Reading a greasy strand: substitutions in a 94-residue minibinder

Let us start with the chemical problem. The target shows a binder an exposed strand whose side chains are mostly greasy, beside helices that add aromatic rings and more oily surface. Around that patch sit polar and charged groups. A binder has to cover the grease, satisfy the strand's backbone, and live with the charges at the rim.

The target is a DUF5678 domain-containing protein from an unclassified member of Candidatus Altiarchaeales, and the stretch used here may be just one domain of it.

Target sequence: MTEEFLYFKRHLSELEKRYGGEVIAISDKKVIAHGKDMNKVYEDARTIVGNKHIFVTEIPKEKELLIL

Starting minibinder: DEELEDKGVTVEINPFPPPKDANLIIAGPGYEIQIYKKDKKVTLYIYRKDKPPSPEQKARLKALGKEILREYKKTGDPEAIADKIRELLKIIEE

Folding the sequences together gives this model.
């Protein structure tokens, strides 16, 4: 699982620009599926890689916290 | 009184039925972890499909899972919890 988190960390800026507002699935050091629906993206990723490690996460368009 | 949300984290091990609409999924051979975030509450679902964890493993998973959820609730950033997720998986793989 460490490889998927390292990929995510290394490419975070690019992933936010490219997939902001979507869900991505990472396996084998690459984005293997993406879309608007978490369940669909996970199902697509599972179909592609079977029982391999899969990391699926929402990519927020805006993570800004209004601090009051 | 607006910061009384420390009770907004829950860990569930092998819940039935499995939930939908996760915000984050981590999966591999024989396991699946989901984080669900809604209405300032965060829930960690842990699935071990080949054998259920022991009571001692459950206690460790719940404690570490709550630490993970507190951080994820604050940051919304999966990378921020990566090291603790790895620790959690070590317990699952025992």
């Amino acid at each position: 699982m460490t490889e998927e988190f390292l990929y995510f960390k290394r490419h975070l800026s690019e992933l936010e620009k490219r997939y902001g507002g979507e869900v991505i699935a990472i396996s084998d050091k690459k984005v293997i599926a993406h879309g608007k629906d978490m369940n669909k993206v996970y199902e697509d990723a599972r179909t592609i890689v079977g029982n391999k490690h899969i990391f699926v996460t929402e990519i927020p368009k805006e993570k800004e916290l209004l601090i009051l | 009184d607006e910061e009384l949300e420390d009770k907004g984290v829950t860990v569930e091990i092998n819940p039935f039925p499995p939930p939908k609409d996760a915000n984050l999924i981590i999966a591999g051979p024989g396991y699946e972890i989901q984080i669900y975030k809604k209405d300032k509450k965060v829930t960690l679902y842990i699935y071990r499909k080949d054998k259920p964890p022991s009571p001692e493993q459950k206690a460790r998973l719940k404690a570490l899972g709550k630490e993970i959820l507190r951080e994820y609730k604050k940051t919304g950033d999966p990378e921020a919890i990566a090291d603790k997720i790895r620790e959690l998986l070590k317990i699952i793989e025992e």

The starting binder lays its strand 2, residues N23 to A27, along target strand residues I54 to E58, with backbone hydrogen bonds between them. Its helix 2 covers target residues M1, F5, F8 and K9. Everything that follows, structures and rankings alike, comes out of computation; nobody has measured any of this binding. Each mutant is compared with the best design so far.

1. The first mutant is D21T/I25H. In the binder, D21 sits in a loop and hydrogen-bonds to target N39, while I25, in strand 2, lies against target M38, Y42 and V56 and pairs with V56 through its backbone. The mutant ranks far lower, so the starting design stays. The model no longer places either new residue reliably. Histidine is more polar than isoleucine and probably suits this greasy pocket poorly, though the two substitutions cannot be separated.

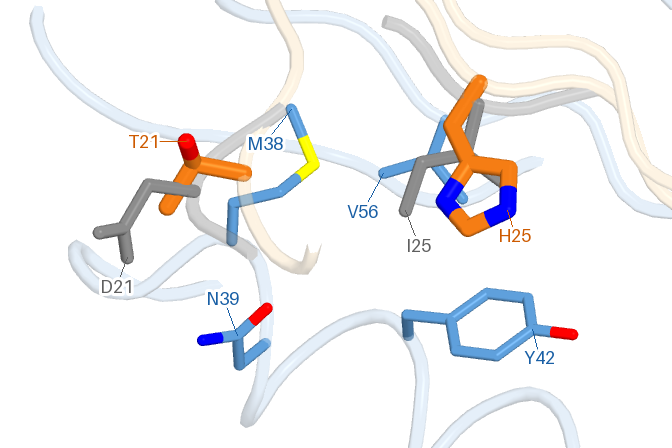
Close-up of D21T and I25H with target residues M38, N39, Y42 and V56; the old side chains are gray, the new ones orange and the target's residues blue. Throughout, dashed lines are the polar contacts of just the one model drawn; the text follows the consensus of the predictions, so the two can differ.

2. Next comes A82L, in helix 2 of the binder. The alanine touches only target F5. Computed binding goes up by a large margin, and A82L becomes the best design so far. L82 now reaches F5, F8, K9 and F55, and elsewhere P29 gains contact with N51 and R86 with F5. The likely reason is simple: a larger greasy side chain covers more of an aromatic surface.

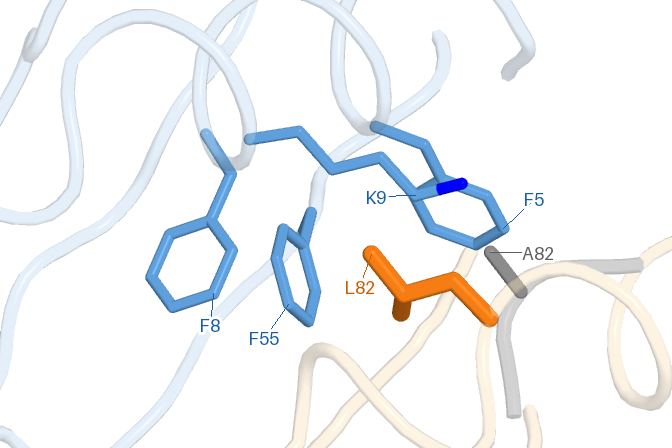
Close-up of A82L with target residues F5, F8, K9 and F55.

3. On that background we try E32I/R86M. E32, in strand 3, hydrogen-bonds to target Y42 and lies against it; R86, in helix 2, rests on target F5. The mutant performs about the same in silico, and the A82L design is kept. I32 has only marginal contact with Y42, while M86 touches M1, T2 and F5. Perhaps the greasy contacts gained at one position offset the polar one lost at the other, but the pair alone can't show that.

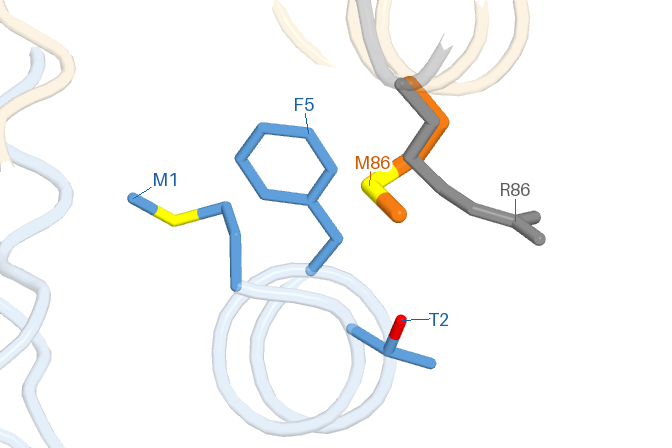
Close-up of R86M with target residues M1, T2 and F5.

4. Now I26K, in the middle of strand 2. The isoleucine sits against target M1, F5 and F55. The mutant is expected to be a much weaker binder, and the best design so far is unchanged. The model finds no dependable placement for K26. Lysine brings a positive charge to a spot lined with greasy side chains, which is a plausible reason for the drop.

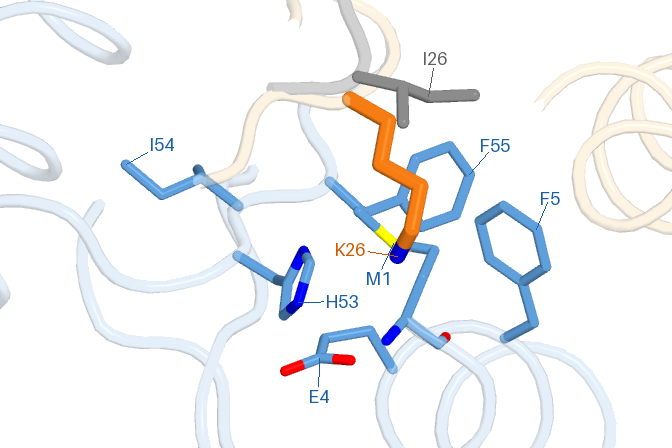
Close-up of I26K, laid onto the earlier design's pose, with target residues M1, E4, F5, H53, I54 and F55.

5. Back to helix 2 for R86I, this time alone. R86 touches target F5. Computed binding is essentially level, and the arginine stays. I86 contacts M1, T2 and F5, although P29 loses its contact with H53 at the other end of the interface. An arginine's long side chain can lie along an aromatic ring, so a greasy replacement may have little to add here.

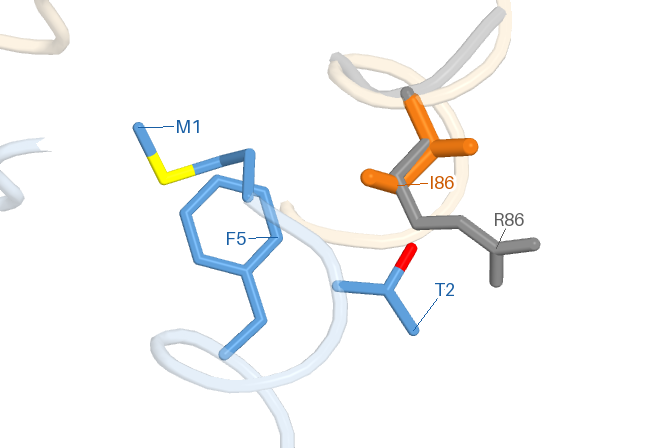
Close-up of R86I with target residues M1, T2 and F5.

6. The next substitution is I25L. Recall that I25 meets target M38, Y42 and V56 and pairs with the backbone of V56. This mutant ranks level with the best design so far, which we keep. L25 holds on to Y42, V56 and the backbone pairing but loses M38, and E32 no longer lies against Y42. Leucine and isoleucine are equally greasy and equal in size, which probably explains how little changes.

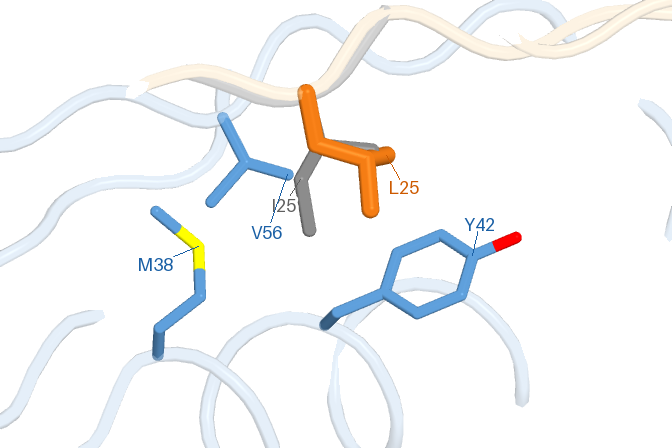
Close-up of I25L with target residues M38, Y42 and V56.

7. At the same position we now try alanine, in the double mutant K20P/I25A. K20, in the loop before strand 2, uses its backbone to hydrogen-bond to target N39; I25 has the contacts just described. The mutant is a far poorer predicted binder, and it is set aside. Neither new residue has a trustworthy position in the model. Alanine offers much less greasy surface, and proline may upset the loop's backbone bond, so the blame can't be assigned.

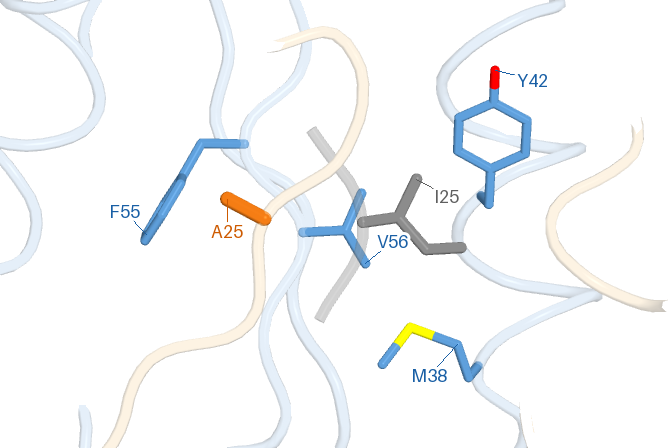
Close-up of I25A with target residues M38, Y42, F55 and V56.

8. N23P comes next, at the start of strand 2. N23 lies against target E58 and hydrogen-bonds to it twice, once between backbones and once more besides. In silico the mutant underperforms badly, and the asparagine stays. P23 still touches E58 and keeps the backbone bond, but the other hydrogen bond is gone, as is the contact between P29 and N51. Proline cannot replace asparagine's polar side chain, and its rigid ring is generally awkward in a strand; either could contribute.

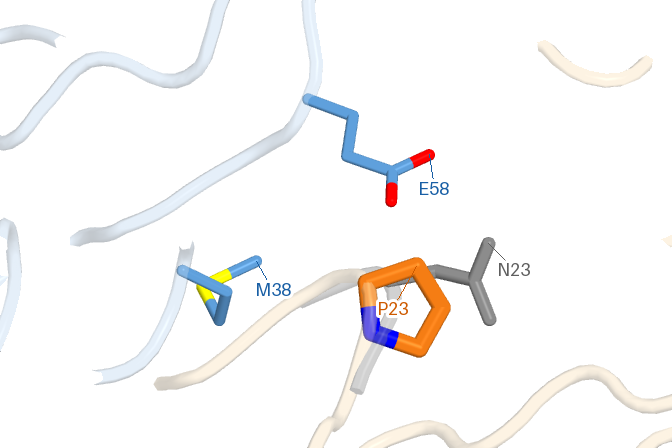
Close-up of N23P with target residues M38 and E58.

9. The next mutant is P19K/L24I. P19 is in a loop and has no lasting contact with the target; L24, in strand 2, lies against target F55. The mutant ranks higher, a clear gain, and becomes the best design so far. Yet the contacts look the same: K19 still touches nothing steadily, and I24 still covers F55. Isoleucine does favor strands, which might help, but the gain belongs to the pair.

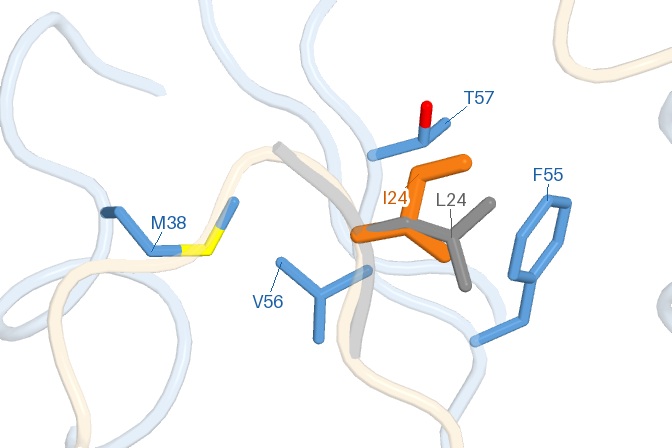
Close-up of L24I with target residues M38, F55, V56 and T57.

10. With those two on board, we turn to I26Y/E79F. I26 touches target M1, F5 and F55, and E79, in helix 2, touches L12. Computed binding goes down sharply, so neither substitution is adopted. Y26 keeps F5 and F55 but loses M1, while F79 reaches F8, K9 and L12. More aromatic contact on the helix doesn't rescue the mutant. Tyrosine is bulkier and more polar than isoleucine, which may hurt at 26, though F79 could equally be at fault.

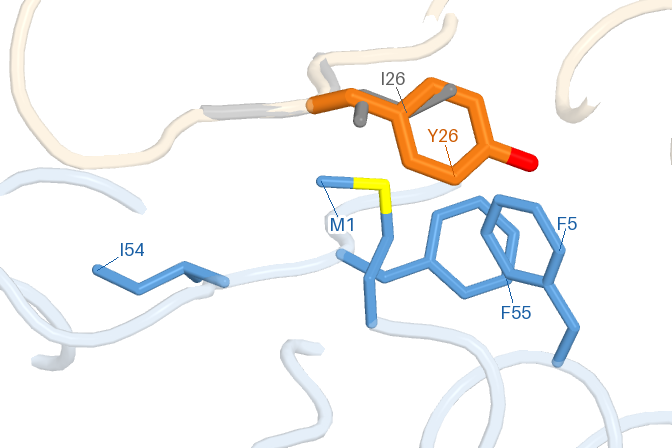
Close-up of I26Y with target residues M1, F5, I54 and F55.

11. Now the end of strand 2, with A27L/G28K. A27 lies against target Y42 and pairs with the backbone of I54; G28 only grazes R46, N51, K52 and H53. The mutant is expected to be a far weaker binder, and the best design so far holds. Neither L27 nor K28 settles into a reliable position. Both side chains are much larger than the ones they replace, and K28 would bring positive charge near R46 and K52, so crowding or repulsion may be involved.

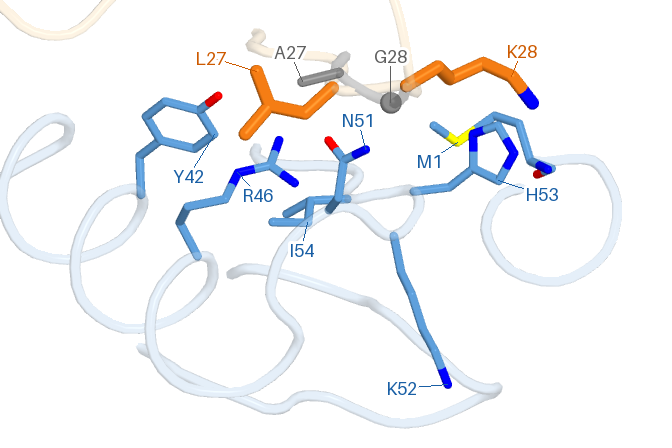
Close-up of A27L and G28K, laid onto the earlier design's pose, with target residues M1, Y42, R46, N51, K52, H53 and I54.

12. We return to the loop with D21N. The aspartate hydrogen-bonds to target N39. This mutant outperforms the best design so far in silico, by a clear step, and takes its place. Curiously, N21 makes no steady contact with the target at all. The substitution removes a negative charge, but the contacts don't explain why the ranking improves.

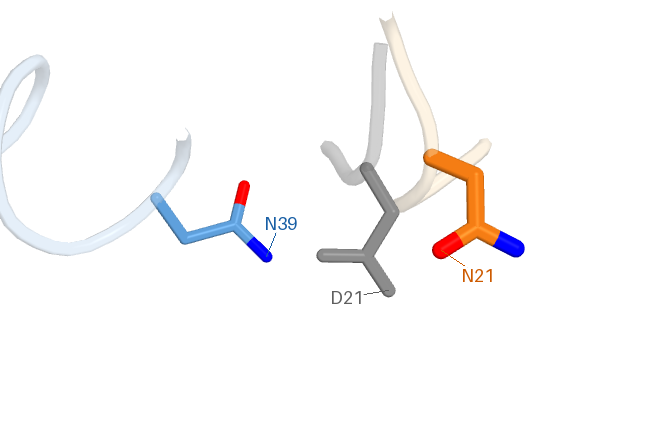
Close-up of D21N with target residue N39.

13. Next is I25S/G28L. I25 has its usual greasy neighbors, target M38, Y42 and V56, plus the backbone pairing with V56, and G28 again just grazes R46, N51, K52 and H53. The mutant ranks far lower and goes no further. The model places neither new residue with confidence. Serine is small and polar, a likely poor match for that greasy surface, but L28 changes at the same time.

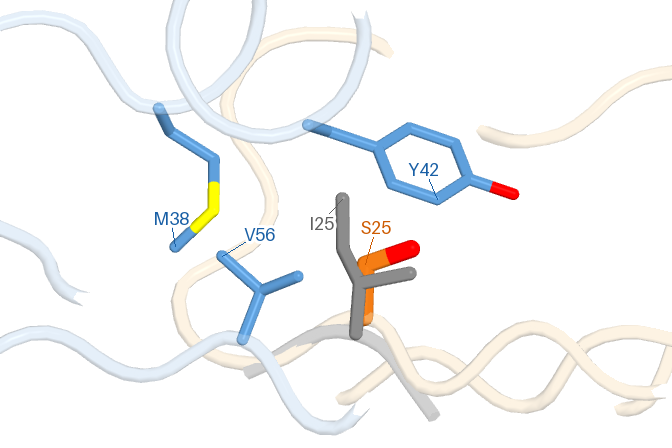
Close-up of I25S, laid onto the earlier design's pose, with target residues M38, Y42 and V56.

14. What about a large aromatic there? I25F, made alone, replaces the isoleucine that touches target M38, Y42 and V56. It proves a far poorer predicted binder, and I25 remains. F25 keeps Y42, V56 and the backbone pairing, but M38 is lost, along with K20's backbone bond to N39 and E32's contact with Y42. Phenylalanine is greasy enough, so its extra size is the likelier problem.

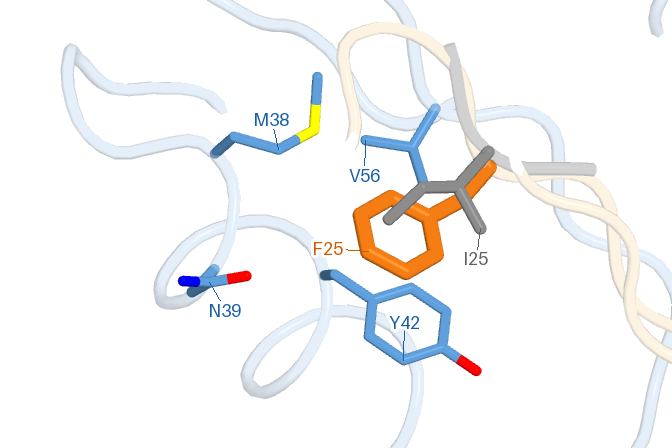
Close-up of I25F with target residues M38, N39, Y42 and V56.

15. E32Y takes us to strand 3, where the glutamate hydrogen-bonds to target Y42 and lies against it. The ranking hardly moves, and the glutamate is retained. Y32 still lies against Y42, without the hydrogen bond. Contact between the two aromatic rings may make up for the lost polar one.

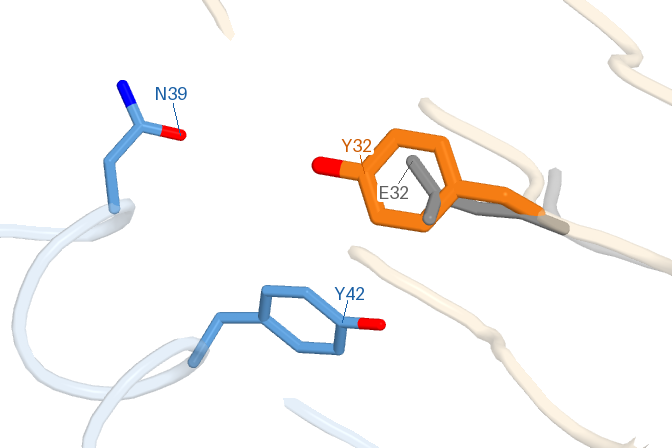
Close-up of E32Y with target residues N39 and Y42.

16. The next substitution is D83E, in helix 2, where the aspartate forms a salt bridge with target K9. The mutant comes out on a par with the best design so far, which stays in place. E83 forms the same salt bridge. The negative charge is preserved, and that is probably what counts.

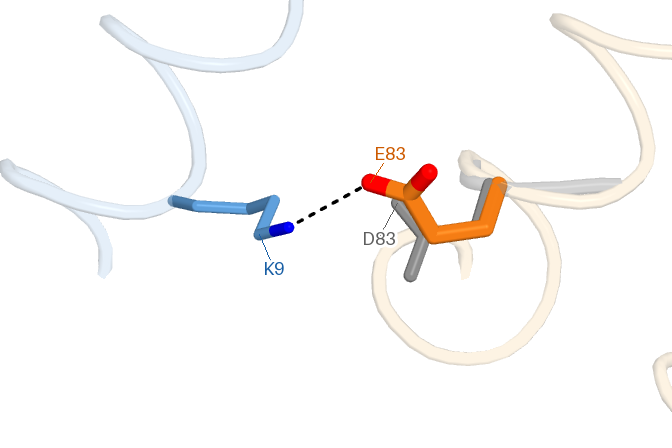
Close-up of D83E with target residue K9.

17. A27I revisits the end of strand 2 with a single substitution. A27 touches target Y42 and pairs with the backbone of I54. The mutant ranks lower, plainly though not drastically, and the alanine stays. I27 actually touches more, namely Y42, R46 and I54, and keeps the pairing. But K20 loses its backbone bond to N39, P29 its contact with N51, and Y31 its contact with H53. The added bulk probably disturbs the fit around it.

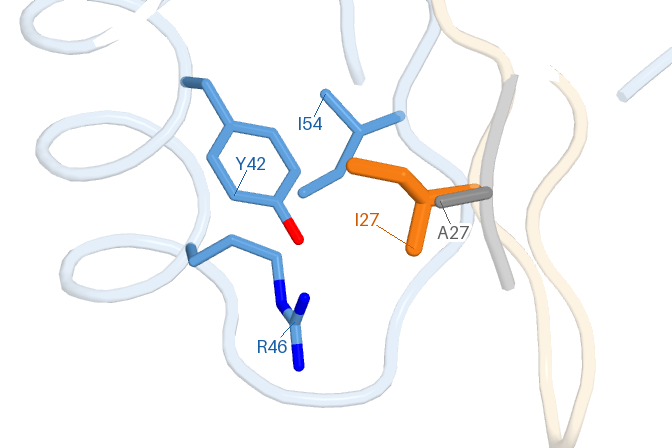
Close-up of A27I with target residues Y42, R46 and I54.

18. Last comes E79D/I85A, both in helix 2. E79 touches target L12, and I85 lies against F5. Computed binding falls a long way, and the mutant is dropped. D79 now forms a salt bridge with K9, but D83 loses its own, A85 has no steady contact, and L82 lets go of F8 and F55. Losing greasy surface at 85 is a reasonable suspect, though the pair leaves it unproven.

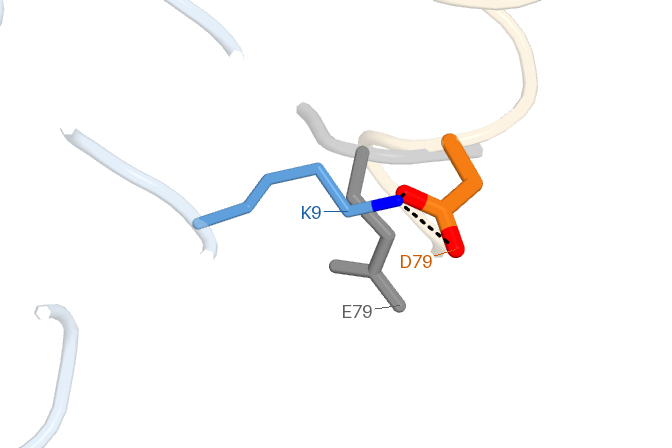
Close-up of E79D, the old binder laid onto the new pose, with target residue K9.

So the overall best is the design reached with D21N, which also carries A82L, P19K and L24I. It ranks far higher than the starting design, and its modelled interface is confident.

Final minibinder: DEELEDKGVTVEINPFPPKKNANIIIAGPGYEIQIYKKDKKVTLYIYRKDKPPSPEQKARLKALGKEILREYKKTGDPEAILDKIRELLKIIEE

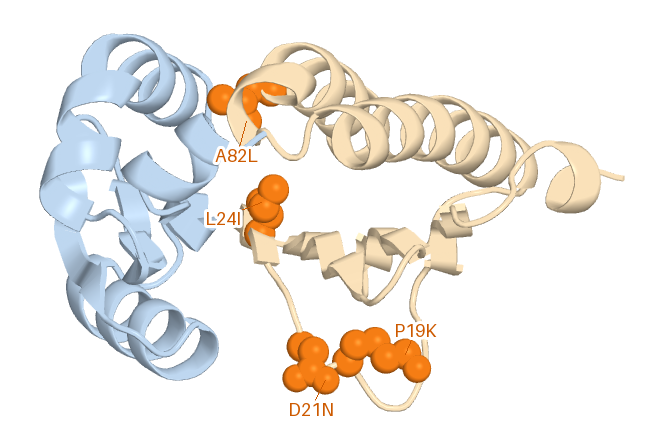
The whole final complex, with the target in pale blue, the binder in pale orange and the side chains that differ from the start as orange spheres.

What does this target want from a binder? The predictions favor a greasy strand laid along I54 to E58, backed by a helix over F5 and F8. At position 25, facing M38, Y42 and V56, they favor isoleucine or leucine; phenylalanine fares badly alone, and histidine, alanine and serine fare badly in company. Position 26, against M1, F5 and F55, suits isoleucine; avoid lysine, and treat tyrosine with suspicion. Position 27 is best kept small, and the neighboring glycine is best left alone, though it was changed only alongside other residues. At 23, asparagine is favored over proline.

On the helix, leucine at 82 is the clearest single gain, and 83 wants a negative charge for K9, whether short or long. Keeping isoleucine at 85 looks prudent, but that rests on a double mutant. Positions 32 and 86 are more forgiving: several quite different side chains rank alike there. And position 21 leaves us with a caution, since asparagine is favored over aspartate even though a hydrogen bond disappears. Counting contacts is not enough to predict the ranking; the greasy core and the fit around it deserve attention first.